# Recognition of a DUF3553 domain by a nanobody

The target is a DUF3553 domain-containing protein from Bacteroidota, and the sequence shown may be just one domain of it. Its binding site combines strands and loops, with hydrophobic side chains lying among lysines. The binder is a 124-residue nanobody.

Target sequence: MVEHTPSSDFVASDTSGLKEGDKVEHQKFGFGVVIKMEGAAHNPIATVKFDQNGEKKIMLNYAKLRIL

Starting nanobody: QVQLQESGGGLVQPGGSLRLSCAASGRTFGILSMGWFRQAPGKGREFVASIGGSGSNTDYTDSVKGRFTISRDNAKNTMYLQMNNLKPEDTATYYCARPDDDIFTVREEDYDHWGQGTQVTVSS

The predicted pose of the binder on its target:
Amino acid sequence: MVEHTPSSDFVASDTSGLKEGDKVEHQKFGFGVVIKMEGAAHNPIATVKFDQNGEKKIMLNYAKLRIL
Amino acid sequence: QVQLQESGGGLVQPGGSLRLSCAASGRTFGILSMGWFRQAPGKGREFVASIGGSGSNTDYTDSVKGRFTISRDNAKNTMYLQMNNLKPEDTATYYCARPDDDIFTVREEDYDHWGQGTQVTVSS
């Protein structure tokens, strides 16, 4: 596990518009790209392929993600 | 500090049912996923089921689909595993677990906190 230091301008984004192909920064897991969207409409999950931490499914309702 | 305590294991005949509970203590219960894993003697620990923070996202290993149901009651800080139609192959120590992060995962290495386990034995 490579622990990420967040960008100095990190503010978690509203993820309601997140889609496949979007580039993101996670507070802990660093930079990655969204490769799949799934989950119930009121509890969506994004699969993100992180550059240094592999694929993870992120629960979007409380995600610490910044959309780039 | 998060602590997890399993209960509800026991000896049951094939075809029987058990309900496992996992009581969680600590602060961030309603937003983190949780999971069940199991380990038979001489084998590695394997994924059984996971549930998202709200309770609506679930995943199961193929061998338990249709027989096991994961659920949670966030007001009670408790996760459950209802196990129906139990088979000898289900015999194992069952562990509950929780990551520290906003992830929904089936991978053992993503879970940061573990209970001590409860034994389930299915035999005639």

Numbering is sequential along each chain and follows no antibody scheme. The site includes strand residues I45 and E55 through M59, and loop residues K28, F29, N43, Y62 and A63. The nanobody meets it with all three binding loops, CDR1, CDR2 and CDR3.

All structures and binding changes here are computed from modelled interfaces, not measured. Each round is compared with the parent sequence, the best design up to that point.

## Round 1: S56T

For S56T, the predicted binding verdict is neutral. Serine and threonine at this CDR2 position both hydrogen-bond to target N43. The hydroxyl is preserved, and the added methyl seems to matter little. The parent sequence keeps S56.

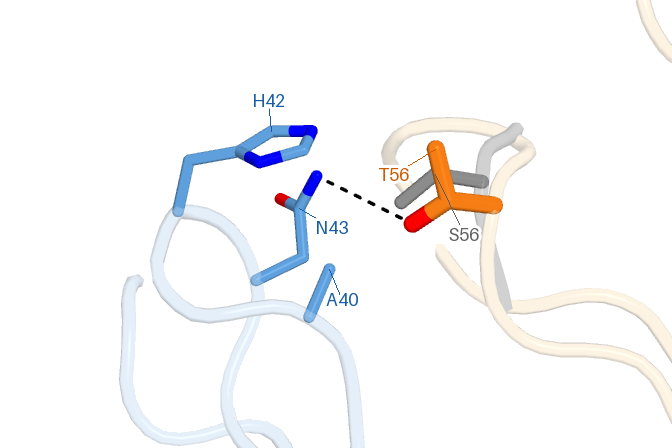
S56T near target A40, H42 and N43, with the old side chain gray, the new one orange and target residues blue. Each close-up shows one of several predicted models, with close polar atoms joined by dashes; the text counts only contacts that most of the models share.

## Round 2: S33Y

S33Y yields a looser binder in the prediction. The small CDR1 serine rests against target M59, whereas the tyrosine variant cannot be placed reliably on the target. A bulky ring may simply not fit here, so S33 stays.

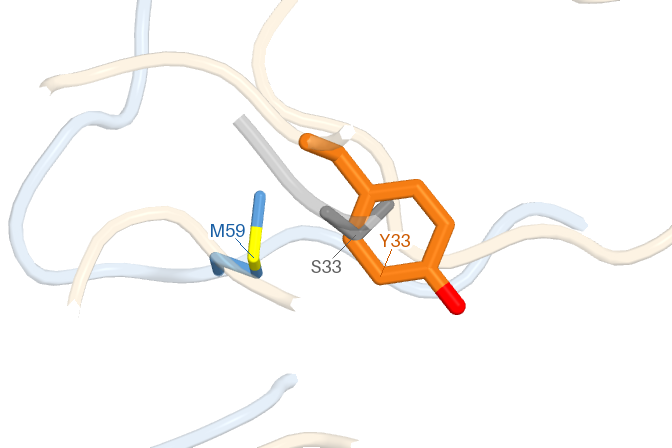
S33Y beside target M59.

## Round 3: D102G and I103V

The D102G and I103V variant is predicted to bind more weakly than the parent sequence. In CDR3, D102 hydrogen-bonds to target H26 and the backbones of M59 and K64, and lies against H26 and A63. Its neighbor I103 contacts target F29 and K56.

The variant has no dependable modelled complex. Both replacements remove side-chain bulk, and glycine may also loosen the loop, but their effects cannot be separated. Neither is kept.

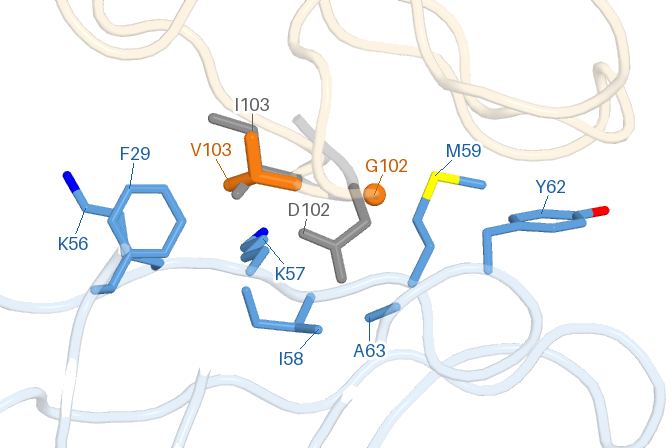
D102G and I103V near target F29, K56, I58, M59 and A63.

## Round 4: I31E and L32Y

Once I31E and L32Y are introduced, the nanobody is predicted to bind far more tightly. In CDR1, residue 31 lies against target Y62 before and after, and residue 32 still only grazes target M59. Elsewhere, binder D102 gains contact with target I58.

These modest differences do not explain so large a gain. Glutamate might suit the lysine-rich site, or tyrosine might steady the loop, but neither can be credited alone. Both enter the parent sequence.

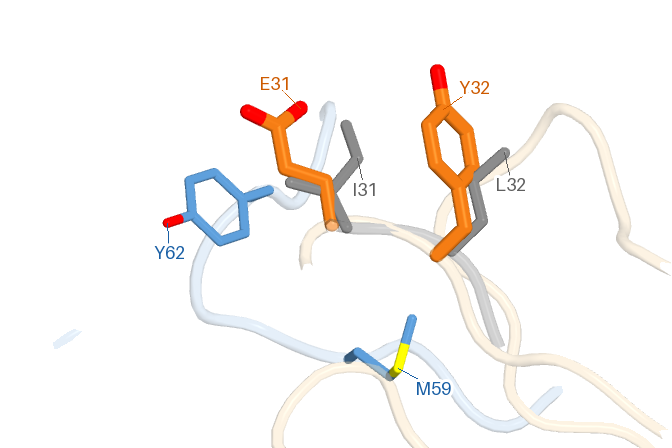
I31E and L32Y beside target M59 and Y62.

## Round 5: I103G

In the model, I103G appears to compromise binding severely. Isoleucine sits against target F29 and K56, while the glycine variant finds no convincing placement. Glycine probably costs both hydrophobic contact and loop rigidity. I103 is retained.

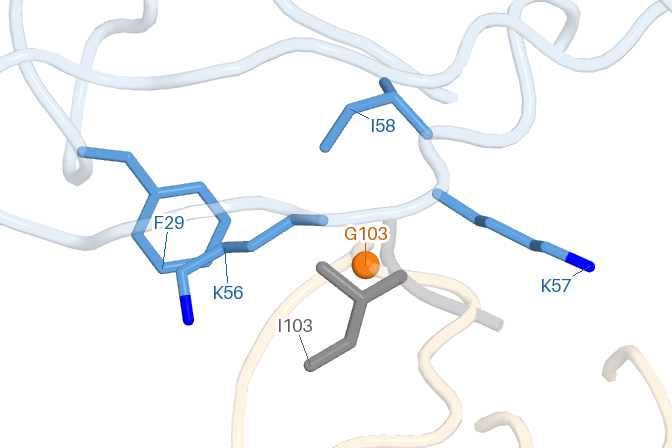
I103G among target F29, K56, K57 and I58.

## Round 6: D102F

For D102F, the computed binding verdict is favorable. Phenylalanine gives up the aspartate's hydrogen bonds to target H26 and the K64 backbone, along with its packing on H26 and I58. It keeps the backbone bond to M59 and the contact with A63, and now reaches Y62. Nearby, binder F104 gains contact with target M59, while I103 loses touch with K56.

An aromatic ring against Y62 and A63 plausibly outweighs the lost hydrogen bonds, since a carboxylate is costly to strip of water. F102 joins the parent sequence.

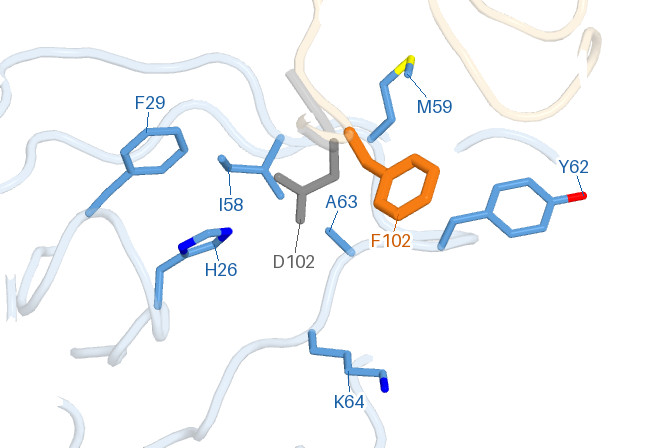
D102F among target H26, I58, M59, Y62, A63 and K64.

## Round 7: F102L

F102L yields a much looser binder in the prediction. Leucine preserves the backbone bond to target M59 and the packing on Y62, but no longer reaches A63. Binder S54 picks up contact with target N43.

Hydrophobicity alone is evidently not enough. Both aspartate and phenylalanine touch A63, which suggests that reach and shape matter here. F102 stays.

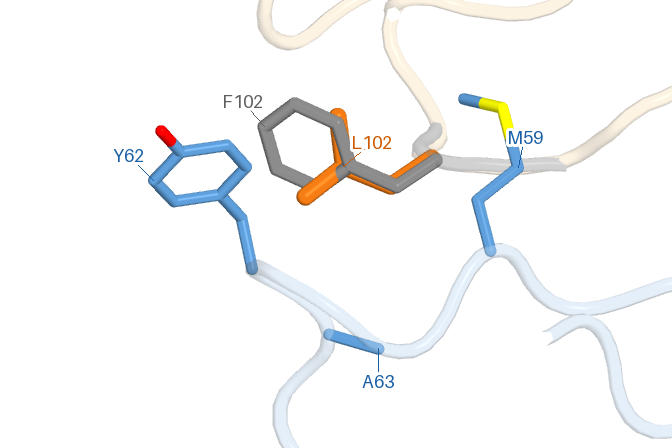
F102L beside target M59, Y62 and A63.

## Round 8: Y32W

The Y32W variant is expected to bind more weakly than the parent sequence. Either ring only brushes target M59, and binder F102 actually gains contact with that methionine. The contacts do not account for the decline, though the larger indole may disturb CDR1. Y32 is retained.

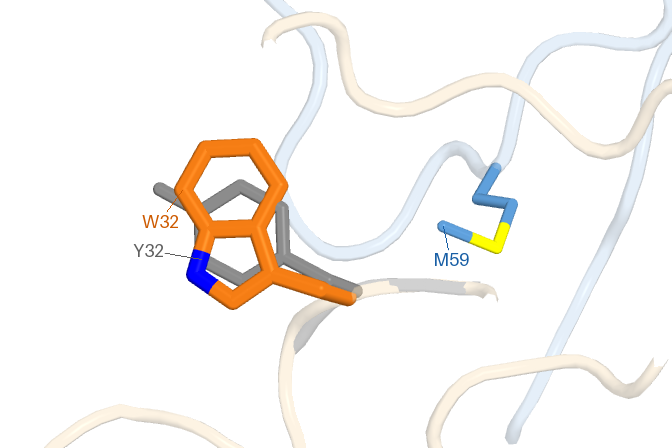
Y32W near target M59.

## Round 9: F104L and D110N

With F104L and D110N introduced, the nanobody becomes a weaker binder in the model. Leucine keeps the backbone hydrogen bond to target K57 and the contact with M59, but trades packing on K57 for I45. Asparagine cannot form the aspartate's salt bridge and scarcely meets target K56. Binder R107 also ceases to lie close to that lysine.

Losing either the ring or the salt bridge could outweigh any relief from like-charge repulsion. Both CDR3 replacements are discarded.

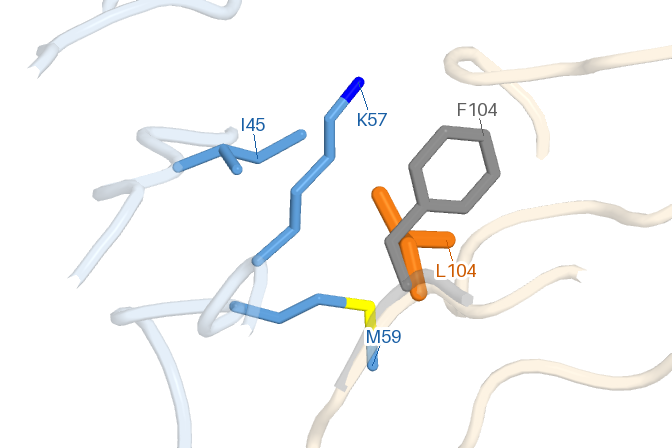
F104L beside target I45, K57 and M59.

## Round 10: S54T

By the computation, S54T appears to be neutral. This CDR2 residue keeps its hydrogen bond to target N43 and adds some packing against it, with no clear benefit. As at position 56, either small hydroxyl side chain seems adequate. The parent sequence keeps S54.

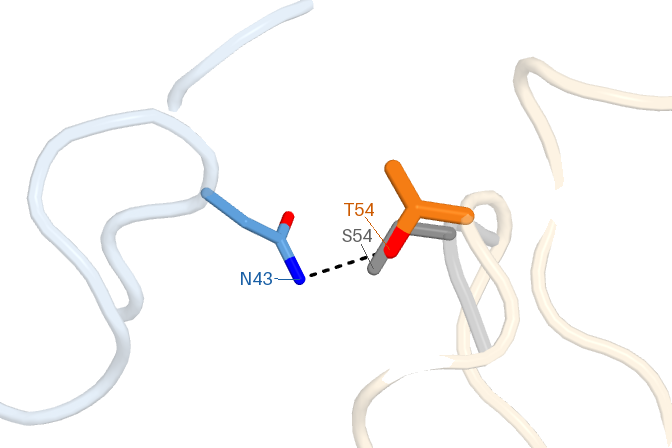
S54T beside target N43.

## Round 11: F104D

For F104D, the predicted verdict is strongly unfavorable. Phenylalanine lies on target K57 and M59 while its backbone bonds to that of K57. With aspartate, the complex cannot be modelled with confidence.

A nearby lysine does not necessarily invite an acid: its long hydrocarbon stem, together with methionine, likely offers a surface better suited to a nonpolar partner. F104 stays.

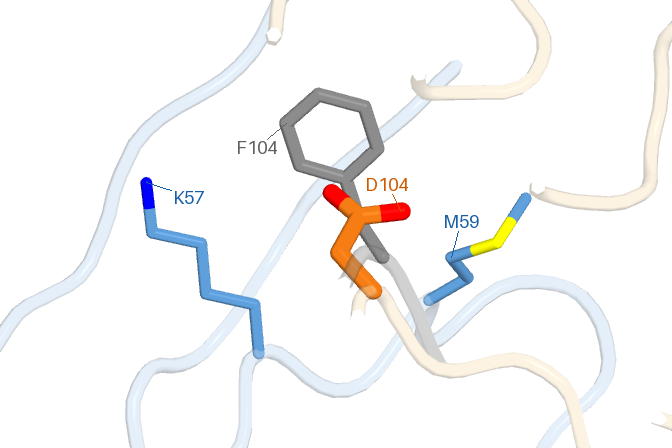
F104D beside target K57 and M59.

## Round 12: N57D

N57D yields a binder predicted to be about equivalent to the parent sequence. This CDR2 asparagine hydrogen-bonds to the backbone of target N43 in the starting design, but in the current parent sequence it only rests on target I45. The similarly shaped aspartate does the same, so the charge seems to matter little. N57 is kept.

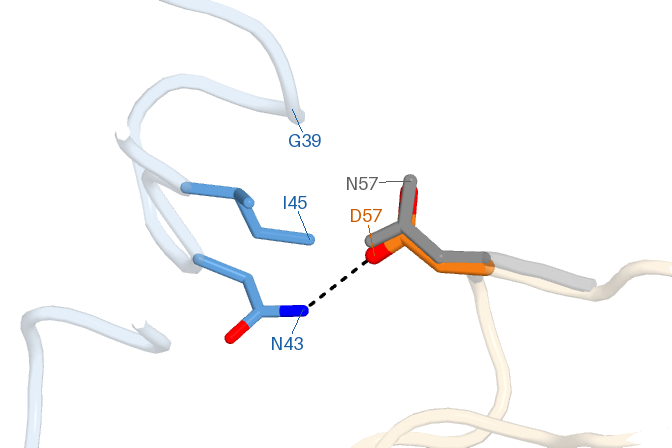
N57D near target G39, N43 and I45.

## Round 13: D110E

The D110E variant is predicted to bind more strongly than the parent sequence. Both acids form a salt bridge with target K56, so no new contact explains the gain. The extra methylene of glutamate may let the charges meet with less strain. E110 is carried forward.

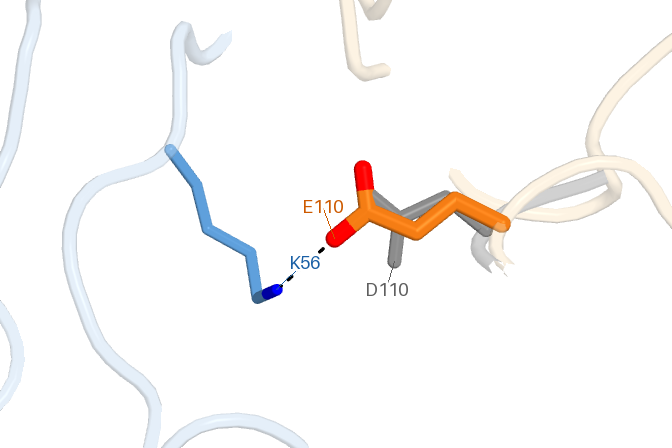
D110E beside target K56.

## Round 14: S33N

Once S33N is introduced, predicted binding becomes far weaker. Serine fits against target M59, but asparagine leaves the model without a trustworthy arrangement of the partners. Tyrosine and asparagine differ chemically yet are both larger than serine, which suggests limited room, although size alone does not explain why asparagine costs more. S33 stays.

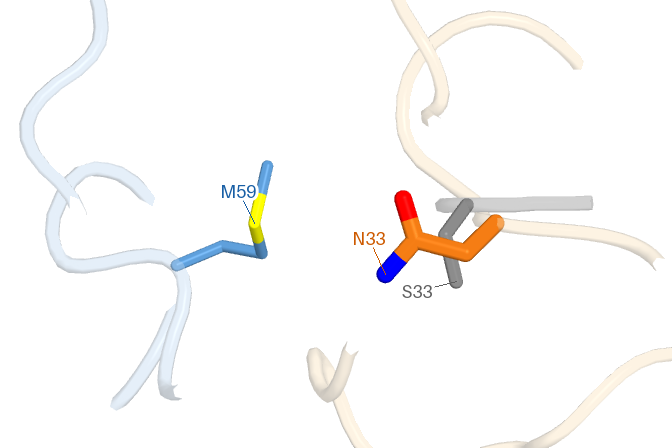
S33N beside target M59.

## Round 15: E31Y

In the model, E31Y appears to compromise binding. Tyrosine lies against target Y62 just as glutamate does, and binder N57 regains its hydrogen bond to the backbone of target N43. These contacts do not explain the loss, though giving up a negative charge at a lysine-rich site may contribute. E31 is retained.

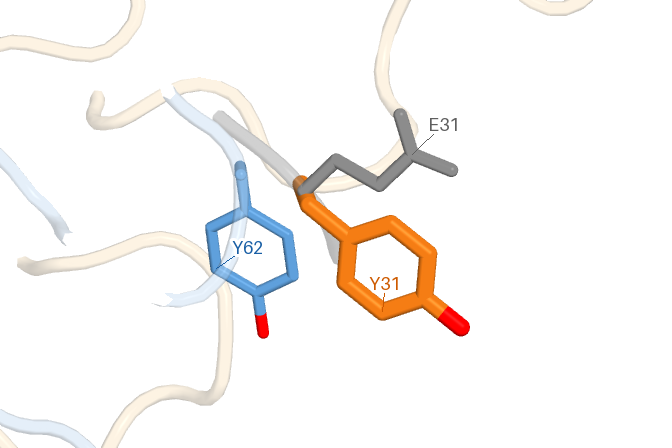
E31Y beside target Y62.

## Round 16: E31D and F104M

For E31D and F104M together, the computed verdict is unfavorable. Aspartate keeps the packing on target Y62 and adds a hydrogen bond to it. Methionine keeps the backbone bond to target K57 and the contact with M59, but exchanges K57 packing for I45. Binder N57 again bonds to the target N43 backbone.

Added hydrogen bonds do not ensure a better prediction. The shift at 104 echoes that of leucine and hints that the ring matters, but the shorter acid at 31 could also be responsible. Neither replacement is kept.

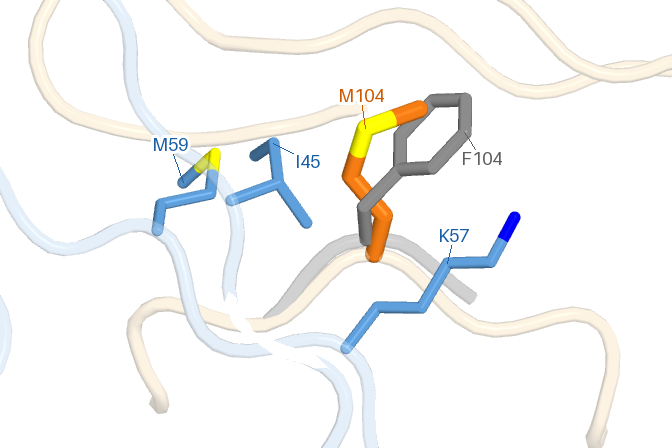
F104M beside target I45, K57 and M59.

## The resulting design

The best design is the one from round 13, carrying I31E, L32Y, D102F and D110E. Its modelled interface is confident, and it is predicted to bind far better than the starting nanobody.

Final nanobody: QVQLQESGGGLVQPGGSLRLSCAASGRTFGEYSMGWFRQAPGKGREFVASIGGSGSNTDYTDSVKGRFTISRDNAKNTMYLQMNNLKPEDTATYYCARPDDFIFTVREEEYDHWGQGTQVTVSS

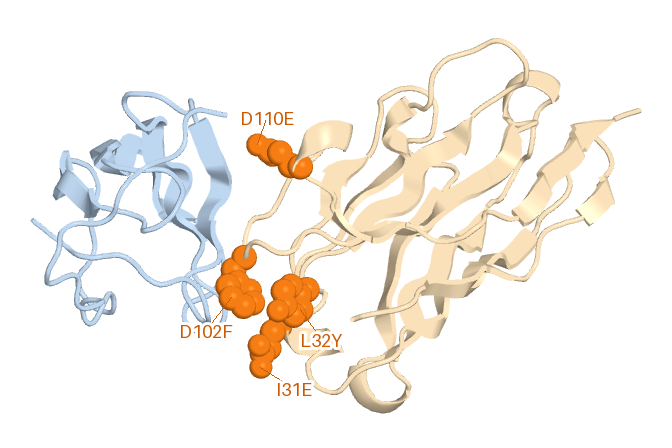
The whole final complex, with the target pale blue, the binder pale orange and side chains that differ from the start as orange spheres.

## What this target wants from a binder

The predictions favor a hydrophobic CDR3 segment whose backbone bonds to target K57 and M59. Its preferred side chains are phenylalanine at 102 against target Y62 and A63, isoleucine at 103 against F29, and phenylalanine at 104 across K57 and M59. Acids flank this core: binder E110 pairs with target K56 and is favored over aspartate, while D101, never varied, pairs with K28.

In CDR1, the predictions favor glutamate at 31 beside target Y62, tyrosine at 32, and a small serine at 33 against target M59. CDR2 tolerates the conservative changes tried, accepting serine or threonine at 54 and 56, and asparagine or aspartate at 57.

The replacements to avoid, on these predictions, are tyrosine at 31, tryptophan at 32, larger side chains at 33, leucine at 102, glycine at 103 and aspartate at 104. Leucine or methionine at 104 and asparagine at 110 are also suspect, though they are tested only in combination with other changes.